Our target was a methylated-DNA–protein-cysteine methyltransferase from Tissierellia, or possibly one domain of it: MKYSYNTKIGPLTIYEDNGYITEINFNKTMPDENYAENETIKNCFDEISKYLDGKLKYFTFKFKLSGTDFEKSVYNALLKIPYGEVRSYKDIAIYIKNPKAYRAVGLANNKNKLPIVVPCHRVIGANGKLIGFAGGLDIKAKLLEIEGYLKK

We started from this 64-residue minibinder: MLEFKSEESFDLFIEIYAKLAEKFELEDDDDEELKKAVLKEFRKRSGGADEEAAKRFLEFFDEF

Predicted starting complex, target first:
């Protein structure tokens, strides 16, 4: 199942399979074909809407990680970054016990299919620079502004 | 910057990078040997698929 919403950060498409959210995708324009907003997708969007308004810090909807064992290790490390905090790519590489793999961490971060809930936007360059994000750097900055890390 | 055309080659590149990184010492200041090893192995295993995307990514390593 999939359904798309207009949001203050642009269009979002939410994908569901068997009661689990599997993908959140940032679109440039609203897709023409949305067949079914099921209860799982609607509950996910209700939480994302509250998050985007600054009214929710922690998600409760069910989601399912995909990817290689390495990629999933990165996503599990991202999930431990508290709301409003950031880590470097090197911090994540050290956490997963592969400290020289921080560039591969960056690649895994870029292909994250569940942005927002798996907080790839909370990982920044060692010099504080925003690097690589599935929805583009503008959206990354907006998410960090919502969380109070960046000034509005 | 991330112009990989197939998910298979993208996953392969990530796998190669992660695996070869395990073999390098943490205190290495310059990752040029790691980057060369990754590109060499990726070129071999991918048959040249997405080589330009891999090269462009490796040139941005200092931004991380």
């Amino acid at each position: 199942m999939k359904y798309s919403y207009n949001t203050k950060i642009g269009p979002l498409t939410i994908y569901e399979d068997n009661g689990y959210i599997t993908e959140i995708n940032f679109n440039k324009t609203m897709p023409d074909e949305n067949y079914a907003e099921n209860e799982t997708i609607k509950n996910c969007f209700d939480e994302i809407s509250k998050y985007l308004d600054g009214k929710l810090k922690y998600f409760t909807f069910k989601f399912k990680l995909s990817g290689t064992d390495f990629e999933k290790s990165v996503y599990n490390a991202l999930l431990k970054i508290p709301y409003g905090e950031v880590r470097s790519y090197k911090d994540i590489a050290i956490y997963i016990k592969n400290p020289k793999a921080y560039r591969a961490v960056g690649l895994a971060n870029n292909k994250n299919k569940l942005p927002i809930v798996v907080p790839c936007h909370r990982v920044i360059g060692a010099n504080g620079k925003l690097i690589g994000f599935a929805g583009g750097l503008d959206i990354k900055a907006k998410l960090l502004e919502i969380e109070g890390y960046l000034k509005k | 910057m991330l112009e990989f055309k197939s998910e298979e080659s993208f996953d392969l590149f990530i796998e190669i990078y992660a695996k070869l990184a395990e073999k390098f010492e943490l205190e290495d200041d310059d990752d040029e040997e790691l980057k060369k090893a990754v590109l060499k192995e990726f070129r071999k295993r991918s048959g040249g698929a997405d080589e330009e995307a891999a090269k462009r990514f490796l040139e941005f390593f200092d931004e991380f």

The site on the target offered the nonpolar side chains of Phe70, Ala104, Leu107 and Ile131, the rings of Tyr89 and Tyr102, and positive charges from Lys100, Arg103, Lys111 and Lys113. The binder laid its first helix across this surface, with its other helices near Arg103. Every structure and binding verdict here came from computation rather than experiment.

We compared each mutant with the parent sequence, meaning the best design up to that point. Swapped residues are always the binder's, and the residues they touch are the target's.

## Positions 21, 61 and 64

We began with p.Ala21Lys+p.Phe61Gln+p.Phe64Tyr. Ala21 had rested against Lys100 and Ala101, Phe61 against Arg103, and Phe64 against Tyr89, Tyr102, Arg103, Gly106 and Ile131. The mutant's predicted affinity decreased relative to the parent sequence.

No reliable pose emerged. A lysine beside the target's Lys100 or the loss of a ring beside Arg103 could have hurt, but we could not separate the swaps.

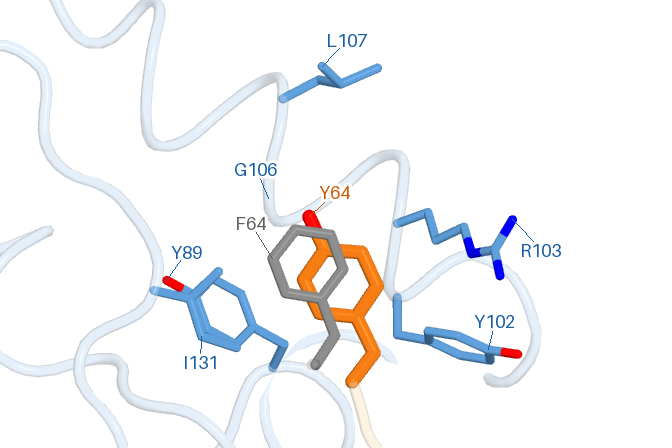
The p.Phe64Tyr swap with target Tyr89, Tyr102, Arg103, Gly106, Leu107 and Ile131; in close-ups, the old side chain is gray, the new one orange and the target's residues blue. These views use one predicted model apiece and draw its polar contacts as dashes; the text goes by what most predictions agree on, which may be fewer bonds.

## Position 10

Next came p.Phe10Met, in the first helix, where the ring had lain against Leu107 and Lys111. The computed binding call was a large gain, and this became the parent sequence.

Met10 touched only Lys111 in this model, while binder Glu15 reached Thr68, Tyr17 reached Ala101 and Lys35 reached Arg103. Binder Asp31 lost its salt bridge to Lys100. Perhaps a flexible, uncharged chain let the helix settle better than a rigid ring had.

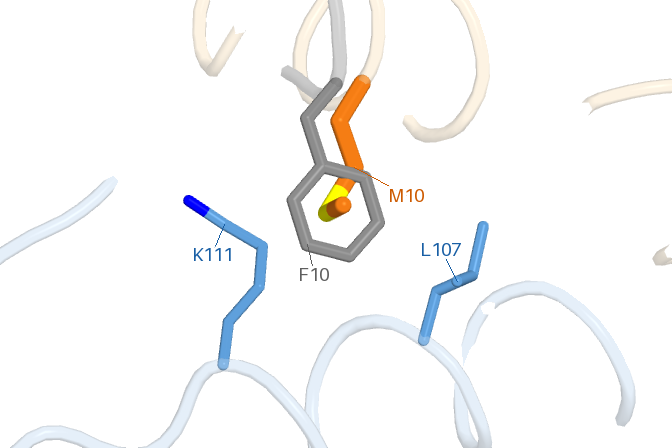
The p.Phe10Met swap with target Leu107 and Lys111.

## Positions 2, 22 and 60

In p.Leu2Lys+p.Glu22Met+p.Phe60Leu, the old residues had touched Asn110, grazed Asn98 and leaned on Ile131, respectively. With these swaps in place, predicted binding fell.

Lys2 found no lasting partner, Met22 met Asn98 and Leu60 shifted to Leu107. Binder Phe13 also lost Leu107, and Tyr17 its hydrogen bond to Arg103. The new contacts apparently did not repay the losses.

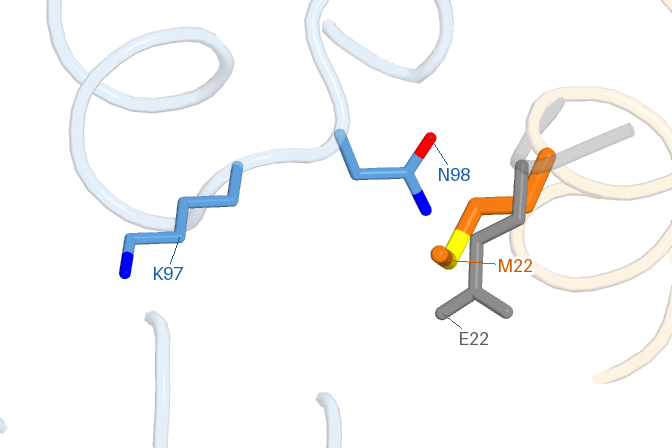
The p.Glu22Met swap with target Lys97 and Asn98.

## Positions 11, 31 and 62

The mutant p.Asp11Gln+p.Asp31Trp+p.Asp62Tyr replaced acidic residues. Asp11 had formed a salt bridge with Lys111, close to Thr68 and the like-charged Glu71, while Asp31 and Asp62 had paired with Arg103. Modelled affinity decreased sharply.

The binder could not be placed with confidence. Removing so much negative charge opposite a basic surface was a plausible cause, as was the added bulk.

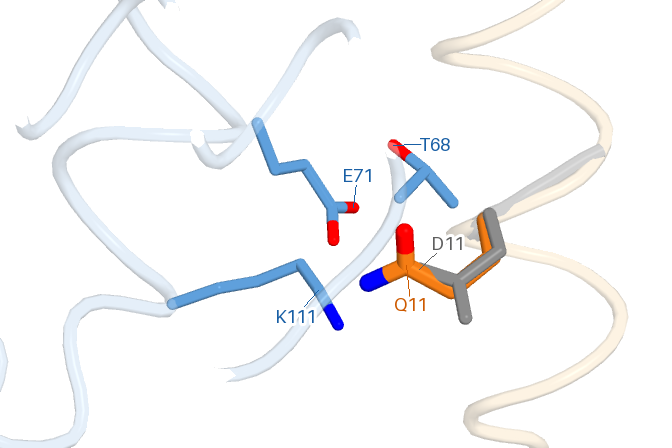
The p.Asp11Gln swap, laid onto the parent's pose, with target Thr68, Glu71 and Lys111.

## Position 22

With p.Glu22Ala we shortened a first-helix residue that had only brushed Asn98. The predicted call was essentially no change, so the parent sequence stayed.

Ala22 made a backbone hydrogen bond to Asn98. In this background, the glutamate side chain seemed to contribute little.

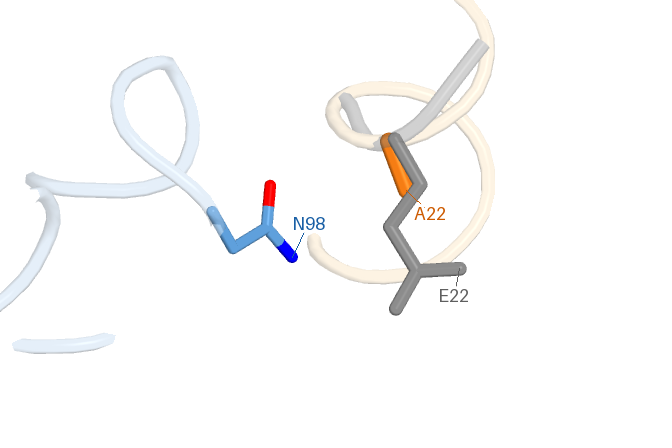
The p.Glu22Ala swap with target Asn98.

## Position 57

The swap p.Phe57Leu changed a third-helix residue that had covered Arg103 and Leu107. With leucine in place, computed binding fell.

Leu57 kept Leu107 but no longer reached Arg103, and binder Glu15 lost Thr68. A broad phenyl ring can lie along an arginine while touching a neighbouring leucine, and the smaller side chain probably could not span that distance.

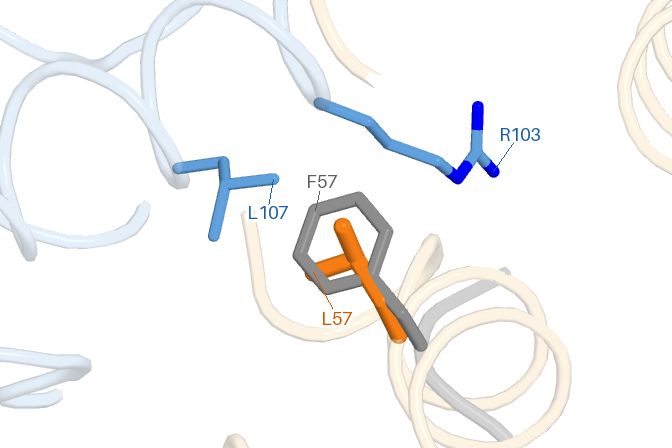
The p.Phe57Leu swap with target Arg103 and Leu107.

## Positions 14, 15 and 26

Then came p.Ile14Val+p.Glu15Asp+p.Leu26Ile. Ile14 had nestled against Phe70, Glu71 and Leu107, Glu15 had hydrogen-bonded to Thr68, and Leu26 had lacked a regular partner. Predicted affinity decreased.

Val14 kept the same neighbours, Asp15 lost Thr68, and Ile26 gained Pro99 and a backbone hydrogen bond to Lys100. Shortening the helix side chains may have loosened the fit, though neither swap was tested alone.

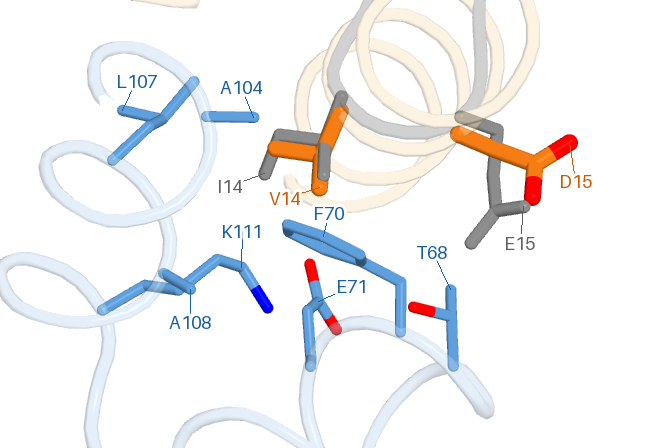
The p.Ile14Val+p.Glu15Asp swaps with target Thr68, Phe70, Glu71, Leu107 and Lys111.

## Positions 4, 14 and 25

In p.Phe4Ser+p.Ile14Leu+p.Glu25Met, Phe4 had rested on Leu107, Ile14 on Phe70, Glu71 and Leu107, and Glu25 had skimmed Lys100. The computed call was a large loss.

There was no trustworthy pose to inspect. Serine removed a nonpolar ring and leucine moved the branch point at position 14, so either might have spoiled the fit around the target's Leu107.

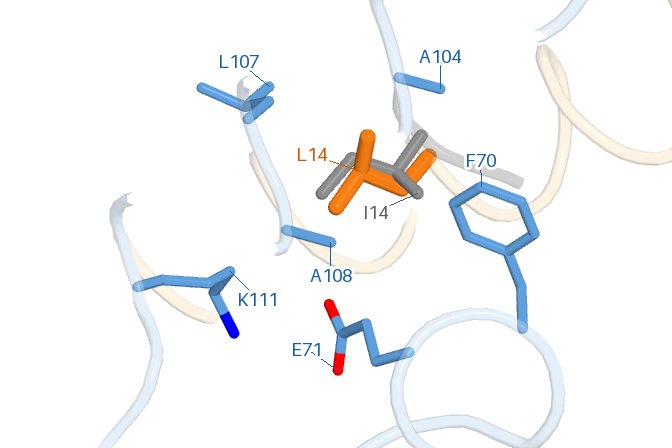
The p.Ile14Leu swap with target Phe70, Glu71, Ala104, Leu107, Ala108 and Lys111.

## Positions 26, 57 and 62

We moved to p.Leu26Phe+p.Phe57His+p.Asp62Gln. Leu26 had held no stable contact, Phe57 had spanned Arg103 and Leu107, and Asp62 had paired with Arg103. With these swaps, modelled binding fell steeply.

Phe26 and Gln62 stayed clear of the target. His57 kept Leu107 but traded packing against Arg103 for a backbone hydrogen bond. Losing both the phenyl ring and a countercharge at that arginine was a likely reason.

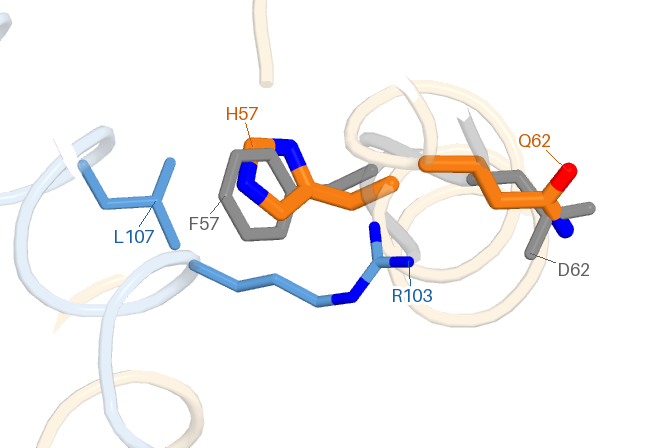
The p.Phe57His+p.Asp62Gln swaps with target Arg103 and Leu107.

## Positions 17, 61 and 64

Next was p.Tyr17Met+p.Phe61Trp+p.Phe64Tyr. Tyr17 had touched Ala101 and Ala104 and hydrogen-bonded to Arg103. In this parent's model, Phe61 had occupied the patch formed by Tyr89, Arg103, Gly106 and Ile131, leaving Phe64 with Tyr102. Predicted affinity increased, and all three swaps entered the parent sequence.

Met17 lay against Arg103, Ala104 and Leu107. Trp61 rested on Arg103 and hydrogen-bonded to it through the backbone, while Tyr64 took over the patch and kept Tyr102. The rings may have shared the surface better, but no swap could be credited alone; Tyr64 had also appeared in our first, lower-ranked mutant.

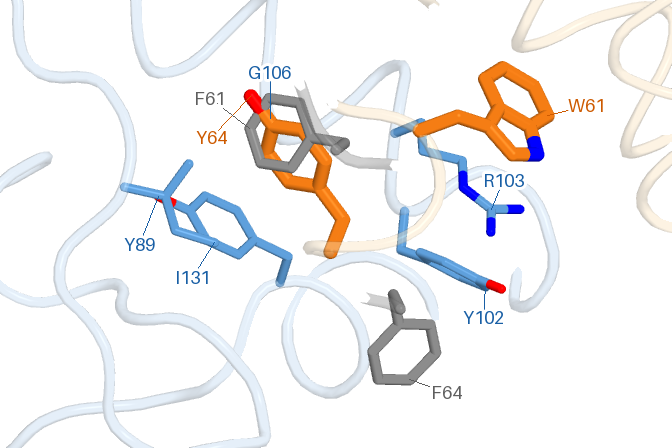
The p.Phe61Trp+p.Phe64Tyr swaps, with the old binder laid onto the new pose, beside target Tyr89, Tyr102, Arg103, Gly106 and Ile131.

## Position 11

The swap p.Asp11Ser removed the acid that had touched Thr68 and paired with Lys111 near Glu71. The predicted call was a large loss.

Ser11 hydrogen-bonded to Glu71 and Lys111, but the salt bridge and the Thr68 contact were gone. In this particular background, neutral hydrogen bonds were apparently a poor substitute.

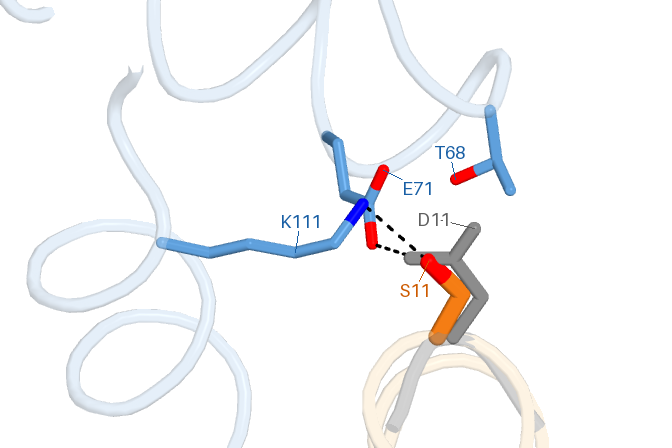
The p.Asp11Ser swap with target Thr68, Glu71 and Lys111.

## Positions 2, 50 and 64

In p.Leu2Met+p.Asp50Tyr+p.Tyr64Phe, the loop residues Leu2 and Asp50 had made no consistent contact, while Tyr64 had covered the patch around Tyr89 and Ile131. With these in place, computed binding fell markedly.

Met2 and Tyr50 remained off the target, and Phe64 kept the tyrosine's neighbours. Elsewhere, binder Phe13 lost Leu107 and Phe57 lost Arg103. The swapped residues' own contacts did not explain the drop.

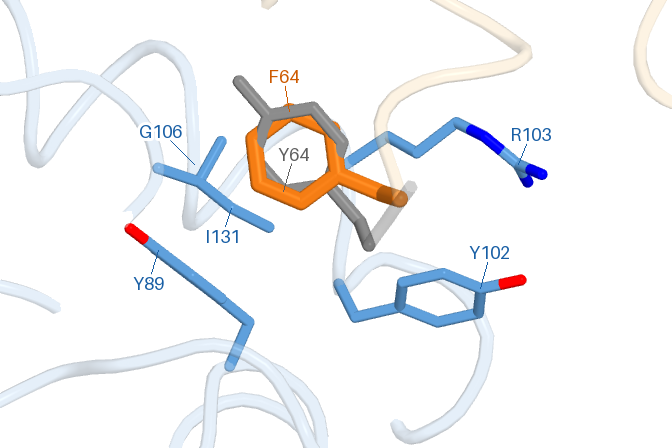
The p.Tyr64Phe swap with target Tyr89, Tyr102, Arg103, Gly106 and Ile131.

## Position 7

With p.Glu7Asp we shortened a first-helix acid that had bridged Lys111 and Lys113. Predicted affinity roughly matched that of the parent sequence, which we kept.

Asp7 paired only with Lys113, and binder Ile14 lost touch with Lys111. Keeping a negative charge here may have mattered more than its reach.

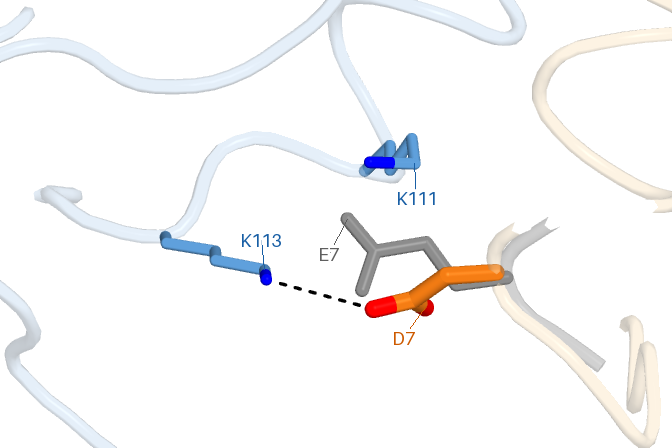
The p.Glu7Asp swap with target Lys111 and Lys113.

## Position 22 again

The swap p.Glu22Ala returned on the newer parent, where Glu22 still only grazed Asn98. This time the computed call was a large loss.

Ala22 made the same backbone hydrogen bond as before, but binder Glu7 lost its salt bridges and Asp11 lost Thr68. The helix may have shifted at its far end. Nothing local explained why a once-neutral swap now cost so much.

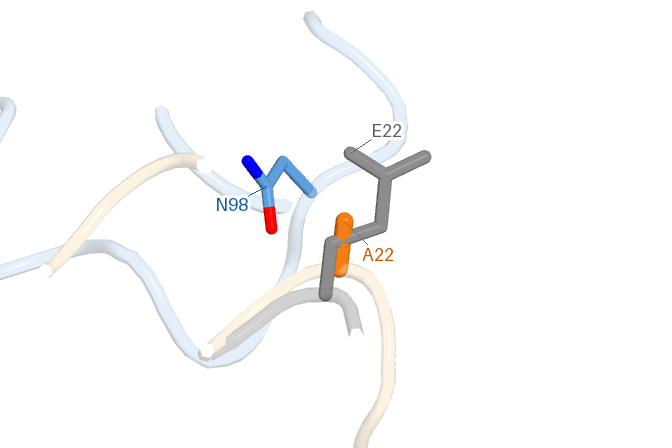
The p.Glu22Ala swap with target Asn98.

## Positions 7, 11 and 28

Then came p.Glu7Asp+p.Asp11Ser+p.Asp28Gly. Glu7 had paired with Lys111 and Lys113, Asp11 with Lys111, and Asp28 had just reached Lys100. With all three in place, predicted binding stayed about level, and the parent sequence stood.

Asp7 paired with Lys113 and rested against Lys111, Ser11 again hydrogen-bonded to Glu71 and Lys111, and Gly28 had no regular partner. So Asp11 was not indispensable, although the contacts did not reveal how the other swaps offset its loss.

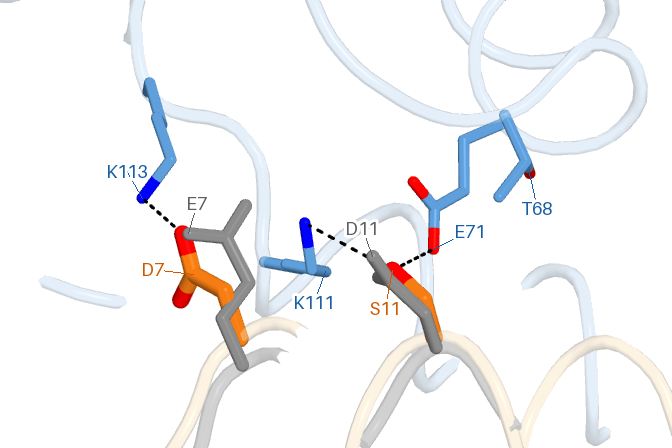
The p.Glu7Asp+p.Asp11Ser swaps with target Thr68, Glu71, Lys111 and Lys113.

## Positions 4, 10 and 31

In p.Phe4Trp+p.Met10Asp+p.Asp31Asn, Phe4 had touched Leu107, Met10 now lay against Leu107 as well as Lys111, and Asp31 had paired with Arg103. Modelled affinity decreased sharply.

Trp4 left the target, Asp10 touched only Lys111, and Asn31 made a hydrogen bond in place of the salt bridge. Binder Phe13 and Phe57 also lost Leu107. Putting a charge beside that leucine may have broken up the nonpolar cluster.

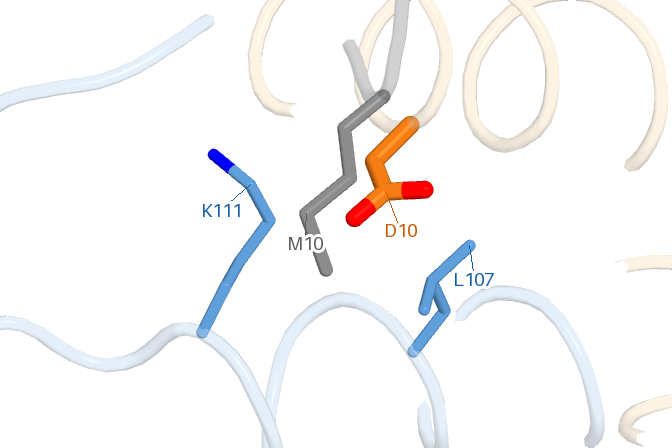
The p.Met10Asp swap with target Leu107 and Lys111.

## What the predictions favored

The best design carried p.Phe10Met+p.Tyr17Met+p.Phe61Trp+p.Phe64Tyr, and its predicted binding was far better than the starting design's, with a confidently modelled interface: MLEFKSEESMDLFIEIMAKLAEKFELEDDDDEELKKAVLKEFRKRSGGADEEAAKRFLEFWDEY

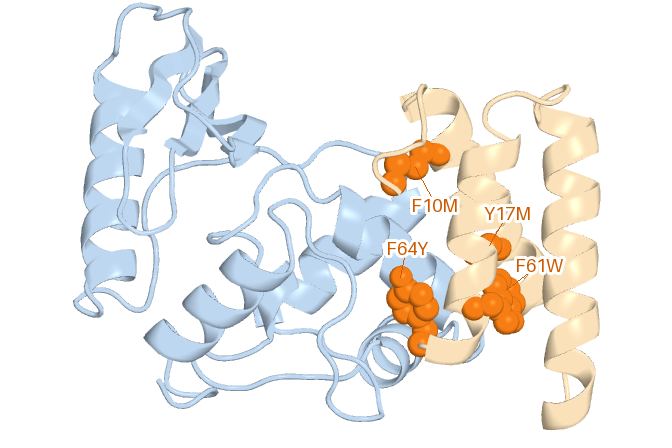
The whole final complex, with the target pale blue, the binder pale orange and the side chains that differ from the start as orange spheres.

The predictions favored a nonpolar cluster around the target's Leu107, built from binder Phe4, Met10, Phe13, Ile14, Met17 and Phe57. Single swaps gave the clearest support for flexible methionine at 10 and a phenyl ring at 57. They also favored aromatic side chains at binder positions 61 and 64, facing the target's Arg103 and its Tyr89–Ile131 patch, though that evidence came from combined swaps.

Around this core, they favored acids at binder positions 7, 11 and 31, opposite the target's lysines and Arg103, with either length tolerated at 7. They argued against polar replacements in the cluster, against removing several acids facing Arg103, and against assuming that a swap at 11 or 22 would behave the same way in a new background.